Antibody Fv edits against an Actinomycetes DUF4287 protein

Target, a DUF4287 domain-containing protein from Actinomycetes (possibly a single domain of it): MGLNHSEETHKRLVEKVPECTGREMTEWFKLMNDGPSFSRFDDRVRWLSSEYALAHGHATAIVHEYDLVKAHRRMG

Starting Fv: VH: QVQLVQSGAEVKKPGSSVKVSCKASGYTLTGYLVHWVRQAPGQGLEWIGVINMFSGNTAYNQKFKGRATITADKSTSTAYMELSSLRSEDTAVYYCARSPLPPSPKASIFEVWGQGTLVTVSS VL: QIQLTQSPSSLSASVGDRVTITCSASSSDFDIYWYQQKPGKAPKAWIYKGSNLASGVPSRFSGSGSGTDYTLTISSLQPEDFATYYCQQSDFDNKTFGGGTKVEIK

Co-folded model of the target and the binder:
Amino acid sequence: MGLNHSEETHKRLVEKVPECTGREMTEWFKLMNDGPSFSRFDDRVRWLSSEYALAHGHATAIVHEYDLVKAHRRMG
Amino acid sequence: QVQLVQSGAEVKKPGSSVKVSCKASGYTLTGYLVHWVRQAPGQGLEWIGVINMFSGNTAYNQKFKGRATITADKSTSTAYMELSSLRSEDTAVYYCARSPLPPSPKASIFEVWGQGTLVTVSS
Amino acid sequence: QIQLTQSPSSLSASVGDRVTITCSASSSDFDIYWYQQKPGKAPKAWIYKGSNLASGVPSRFSGSGSGTDYTLTISSLQPEDFATYYCQQSDFDNKTFGGGTKVEIK
């Protein structure tokens, strides 16, 4: 559920999101907050990727980081 | 007030290709998606595909996969759409339209349109 | 695949009339958008996310609906509202336009 690659690969993708997509992770999070609420991880990735023509790896990284932020808030 | 300027009308023979350009006038397209939409005479709108002007990534309506190729030149803020193996039913006005990338919540709307390029396919 | 059905395909109405056009989507998962197109011109963004008016759109226009059924309403039709109106919805693979509703002034 979620990532299909190593934690090191994920970290590299996250670090490259601003350079490769032109937007900071927090800007993508704001878009996710305002976008459709799909329950499945893969649907959220597919929507983001198809809607903004992003590479799958970057879309996956964005959605995963967004989900981590949301889970952390619920715990805190 | 026109923010996207397209290339001029084209008359083409069946079996040939056409390449239509779409250029931002006085600004850069790197913060936008550029879509291509066509409209046959007297008919409705049909989406062809999209390019992310920053990344160069594309997505296509399955109907046009294999025939449509969307590209970009970031240095000139110009997007291109090439349609190959033209048929008479490809006669249409071809529009480019932009939508913003994040942080805009309006990314799915086609907010600014080019003036349109008439492509006529006839023998 | 999303299918969008607009009704009616055309209508004639008088200045001052209340006009309602509908868009029925095959999926409720995605936002609906509306465009106005006048003859010989490119479409203009009109209503986004079902109910939000684009910049410069007169307040006599409104959008409503939920799930699969959406409407565009003109509360008091004006001569400049003569146009064709298209709804649009995106799924994962495509951006689909409705067939259009042509509004003619009597």

The site covers helical stretches of the target, including W28, L31, R46, W47, E51 and Y52, and loop residues such as R23, F38 and A53. VH mainly meets E19 through L31 and E51 through A53, while VL faces F38, W47 and the charged residues around them. Binder residues always carry VH or VL here, and unlabelled residues are the target's. Numbering is sequential along each chain. All structures and outcomes are computed predictions, and no binding has been measured. Each mutant is made from and compared with the working design, initially the starting Fv.

With VH F54L and VH P102L, predicted affinity decreases. In the working design, VH F54 in CDR-H2 lies against E19 through G22, and VH P102 in CDR-H3 touches W28, L31 and Y52 while its backbone hydrogen-bonds to R23. Leucine may fit less well than either ring, but the mutant cannot be placed reliably enough to tell.

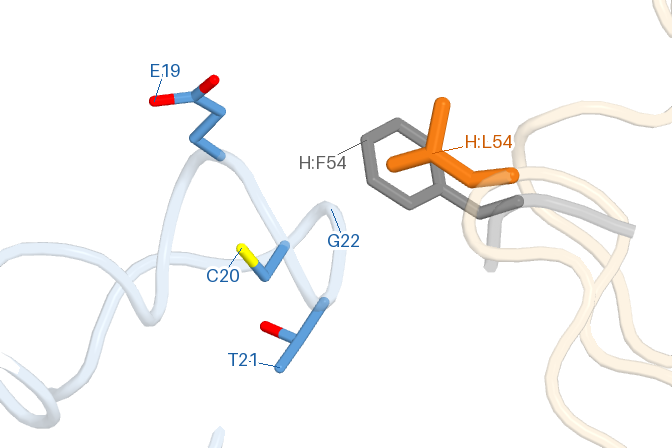
VH F54L beside target E19 through G22, with the old side chain gray, the new one orange and the target blue. Only one of the repeated predictions is pictured each time, with dashes for its possible hydrogen bonds; only those that persist from model to model count as bonds in the text.

Combining VH G31T, VH L33F and VL F92M is strongly disfavored by the calculation. In CDR-H1, VH G31 originally grazes R23 and VH L33 rests on Y52. In CDR-L3, VL F92 contacts F38, D43, R46 and W47. Crowding at Y52 or loss of aromatic packing could be responsible, though there is no dependable structure to check.

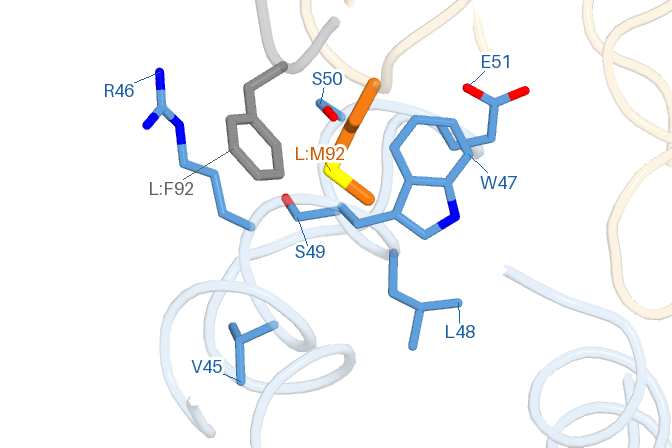
VL F92M, overlaid on the working design's pose, near target R46, W47 and S50.

VH G31A, VH L101Y and VH S104G leave computed binding about level and are not kept. Where VH L101 in CDR-H3 touches only Y52, tyrosine also reaches T21, R23 and W28, hydrogen-bonding to the first two. The other edited positions stay marginal or out of contact, and VL F92 loses its backbone hydrogen bond to S50. The added contacts bring no net gain.

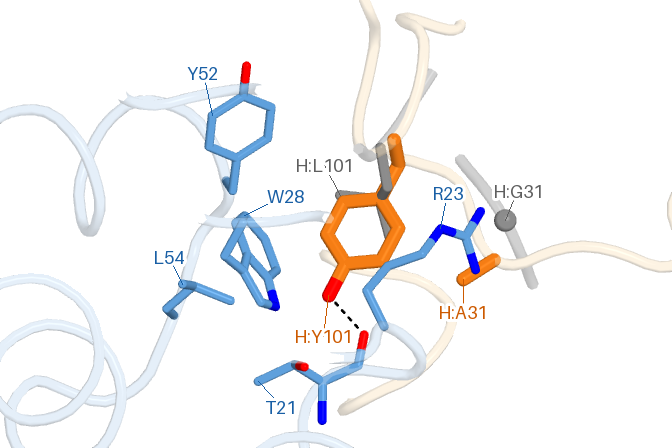
VH L101Y and VH G31A with target T21, R23, W28 and Y52.

For VL D29K with VL F30W, both in CDR-L1, predicted affinity increases greatly. Lysine lies against F38, which aspartate only brushes, and tryptophan keeps the contacts with F38 and W47. A larger ring and lysine's long hydrocarbon stem plausibly cover this aromatic patch better, although their contributions cannot be separated. VH P102 loses contact with Y52. This becomes the working design.

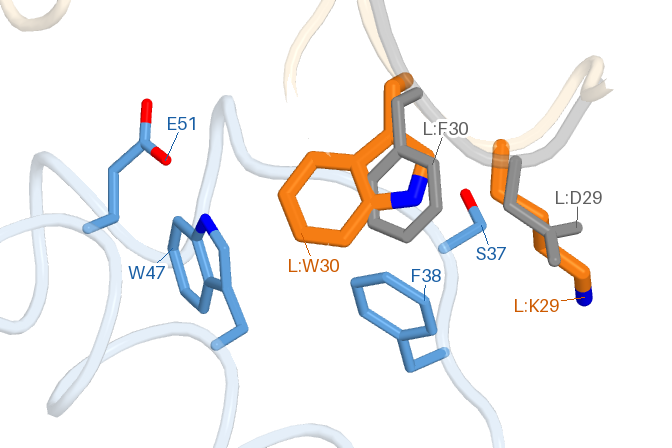
VL F30W and VL D29K with target S37, F38, W47 and E51.

Adding VL D31P, VL I32L and VL K95R is expected to help, and all three are carried forward. In CDR-L1, proline gains a contact with P36, while VL L32 stays off the target. In CDR-L3, arginine trades lysine's salt bridge with E51 for hydrogen bonds to the S50 and E51 backbone. Its several donors may suit those carbonyls, but the proline could matter too.

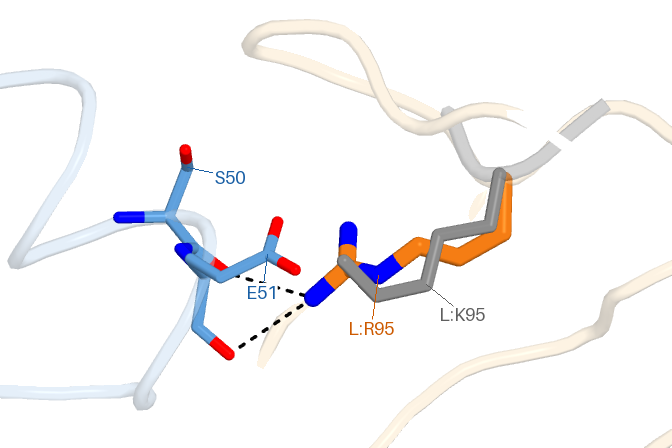
VL K95R with target S50 and E51.

The mutant carrying VH F54T and VL F92Q is much less likely to bind, by the model. Polar side chains replace the rings that cover E19 through G22 and the F38/W47 patch. Lost packing is a reasonable guess, but the new complex is too uncertain to read.

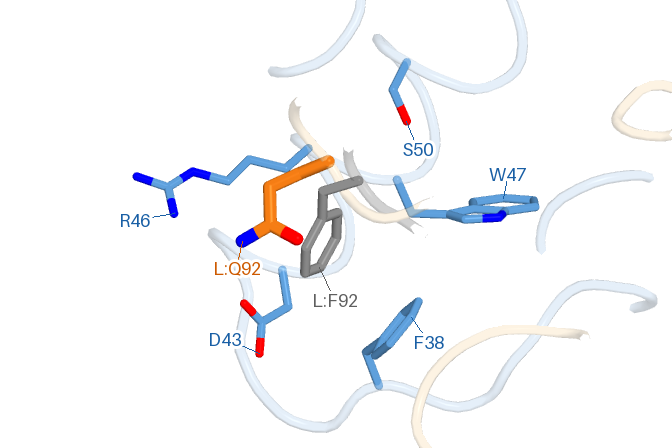
VL F92Q with target F38, D43, R46, W47 and S50.

With VL D91G and VL F92I in CDR-L3, computed binding goes down. Isoleucine holds R46 but gives up F38, D43 and W47. The backbone hydrogen bond to S50 passes from VL F92 to VL G91 and VL D93, which apparently does not compensate for the ring's reach.

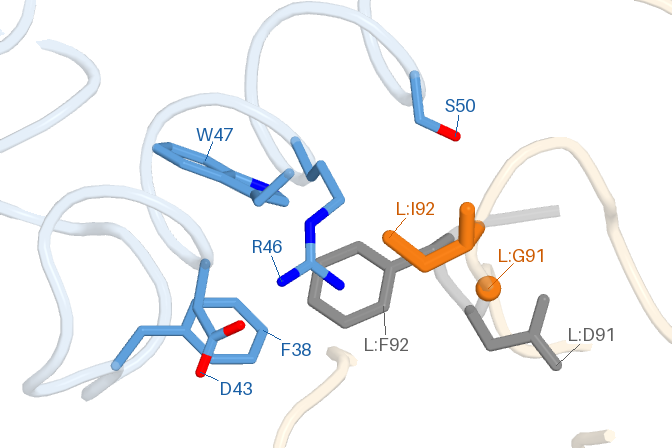
VL F92I and VL D91G with target F38, R46, W47 and S50.

Pairing VH F54Y with VL R95H is disfavored by the calculation. Tyrosine preserves the packing along E19 through G22 and adds a hydrogen bond to the E19 backbone. The shorter histidine loses arginine's bonds to S50 and E51, and VL S90 loses its bond to E51. The contacts point to the VL edit, without isolating it.

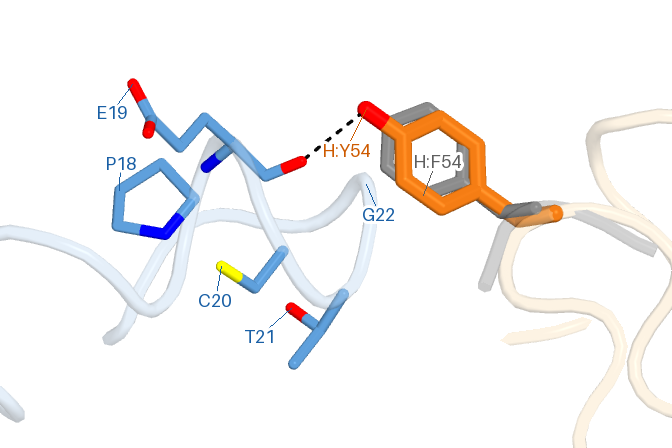
VH F54Y beside target P18 through G22.

VL F92L and VL D93G together are expected to hurt. Leucine retains R46 and W47 but loses F38, D43 and the backbone bond to S50, while VL W30 picks up P36. VL D93, initially salt-bridged to R46, only skims it in the working design, and glycine merely skims S50. The missing ring therefore seems the likelier cost.

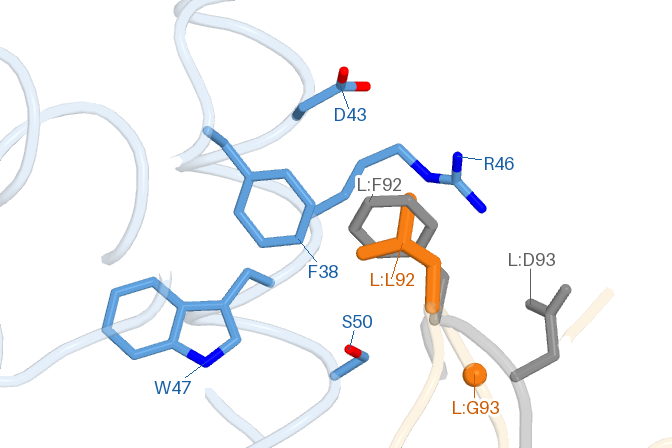
VL F92L and VL D93G with target F38, D43, R46, W47 and S50.

When VH F54H accompanies VH S108G, predicted affinity decreases. Histidine swaps packing on E19 for a bond to its backbone, keeping C20 through G22. In CDR-H3, glycine removes a serine that by now hydrogen-bonds to both E51 and Y52, leaving only faint contact. Either the smaller, more polar ring or the absent hydroxyl could explain the drop.

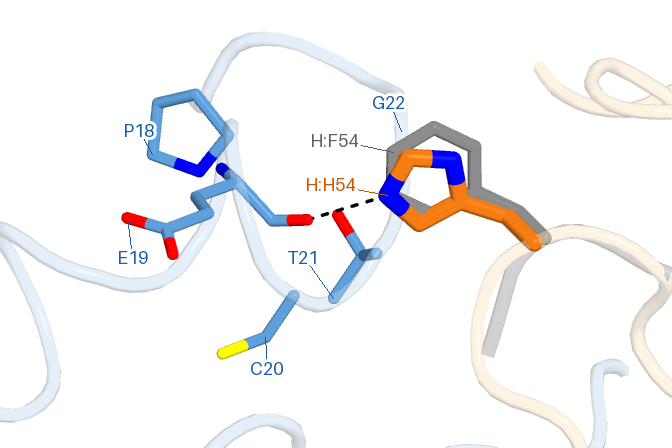
VH F54H beside target P18 through G22.

With VH L101S, VH P103G and VL R95K, computed binding goes down sharply. The CDR-H3 edits remove leucine's contact with R23 and proline's with E27 and K30. Between them, the unedited VH P102 lets go of R23, W28 and L31, suggesting that a more flexible loop no longer holds its shape. Lysine also reverts from arginine's backbone bonds to the E51 salt bridge.

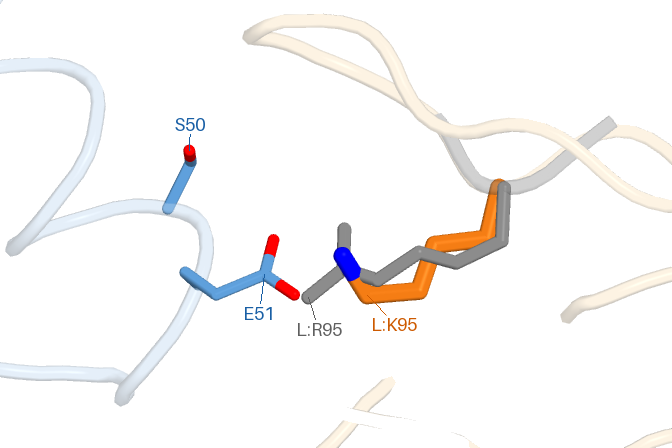
VL R95K with target S50 and E51.

VH G31E, VL K29M and VL S90H make the Fv less likely to bind, by the model. Glutamate replaces glycine's backbone hydrogen bond to R23 with a salt bridge and packing. Methionine still meets F38, and histidine in CDR-L3 keeps the bond to E51 while also resting against it. These contacts do not explain the decline.

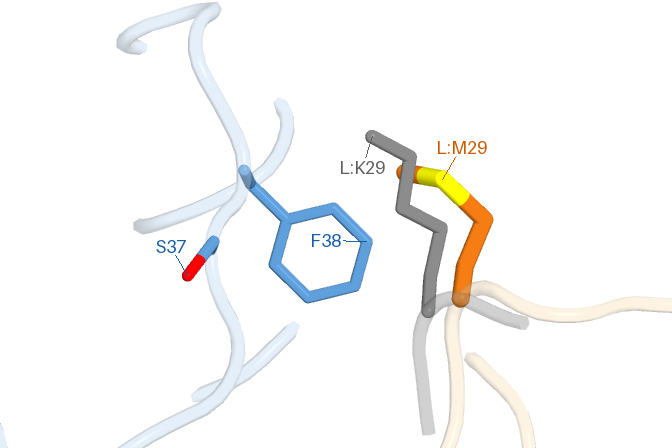
VL K29M with target S37 and F38.

VH G31N with VH S55N is favored by the calculation and becomes the working design. VH N31 hydrogen-bonds to R23 and lies against it, where glycine offers only its backbone. In CDR-H2, VH N55 bonds to the backbone of A53, which serine scarcely reaches. Neutral amides seem to suit these polar loop positions, though either edit might account for the gain.

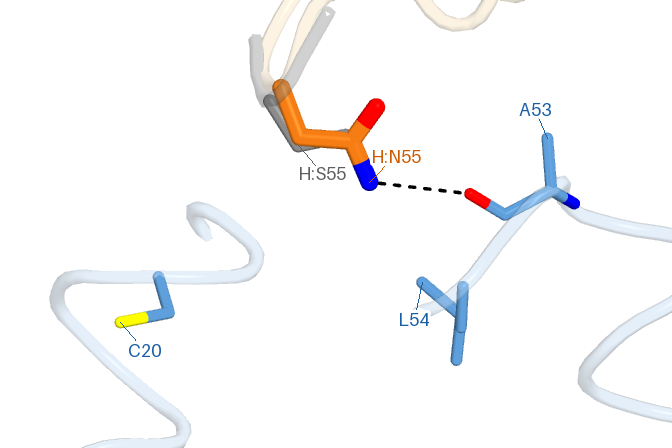
VH S55N with target C20, A53 and L54.

After VH L101G and VH I109F in CDR-H3, predicted affinity is essentially unchanged, so the working design stands. At VH 101 both residues only graze R23 and Y52, and at VH 109 neither makes lasting contact. The loop gains contacts elsewhere with R23, D34 and Y52, perhaps offset by lost hydrogen bonds from VH S108 to Y52 and from VL R95 to E51.

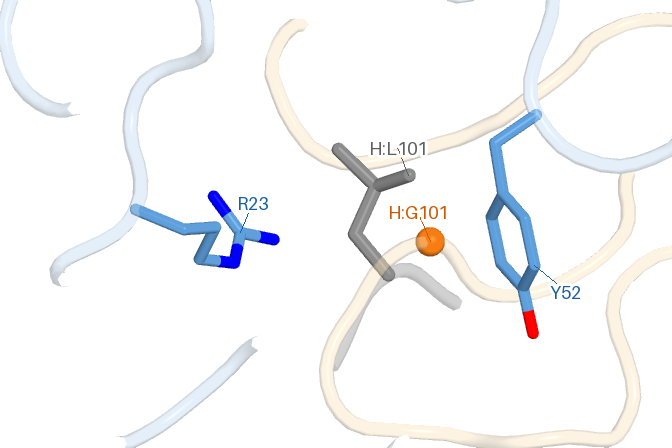
VH L101G with target R23 and Y52.

VH L33F plus VL R95I is expected to hurt badly. Phenylalanine adds bulk where leucine meets Y52, and isoleucine's side chain cannot make arginine's bonds to S50 and E51. Both are plausible costs, but the model finds no convincing placement for this mutant.

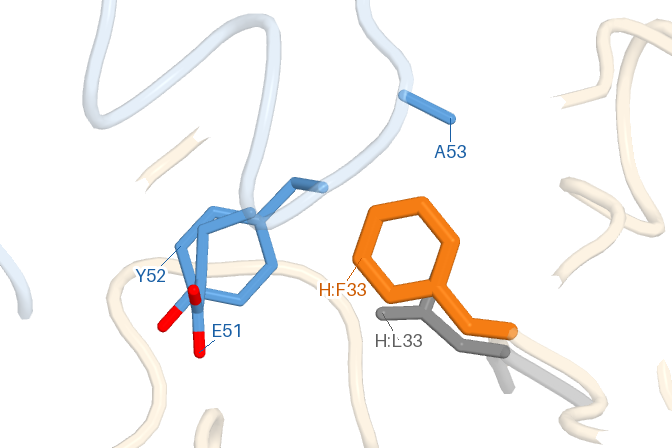
VH L33F, overlaid on the working design's pose, near target E51, Y52 and A53.

The best design overall carries VH G31N and VH S55N with VL D29K, VL F30W, VL D31P, VL I32L and VL K95R. Its predicted affinity is far above that of the starting Fv, and its interface is modelled with moderate confidence.

Final Fv: VH: QVQLVQSGAEVKKPGSSVKVSCKASGYTLTNYLVHWVRQAPGQGLEWIGVINMFNGNTAYNQKFKGRATITADKSTSTAYMELSSLRSEDTAVYYCARSPLPPSPKASIFEVWGQGTLVTVSS VL: QIQLTQSPSSLSASVGDRVTITCSASSSKWPLYWYQQKPGKAPKAWIYKGSNLASGVPSRFSGSGSGTDYTLTISSLQPEDFATYYCQQSDFDNRTFGGGTKVEIK

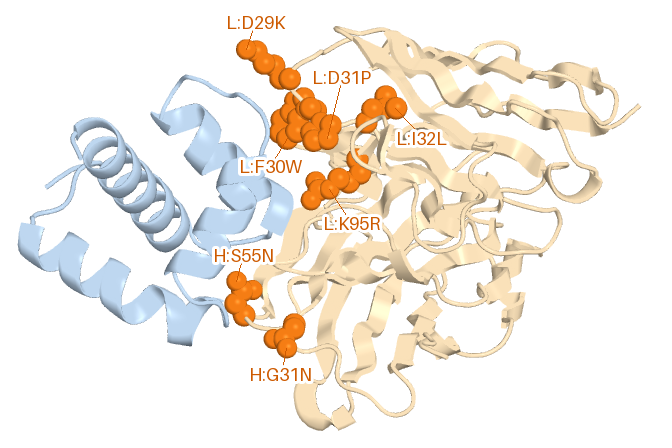
The final complex, with the target pale blue, the binder pale orange and side chains that differ from the start as orange spheres.

The predictions favor aromatic cover of target F38 and W47 by VL W30 and VL F92, with VL K29 alongside, and phenylalanine at VH 54 against E19 through G22. Along S50 through A53 they favor hydrogen-bonding side chains: VL R95, VH N52, VH N55 and VH N57 for the backbone, with VH S108 and VL S90 at E51. Target R23 pairs with the amide of VH N31, and the rigid VH P102 and VH P103 cover the helix from E27 to L31.

The calculations argue against replacing VH F54 or VL F92, shortening VL R95, putting phenylalanine at VH 33, or removing VH S108, VH P102 or VH P103. VH 101 looks more tolerant, since mutants with tyrosine or glycine there stay level. All of these preferences are inferred from grouped edits, and a new hydrogen bond or salt bridge is no guarantee of better predicted binding.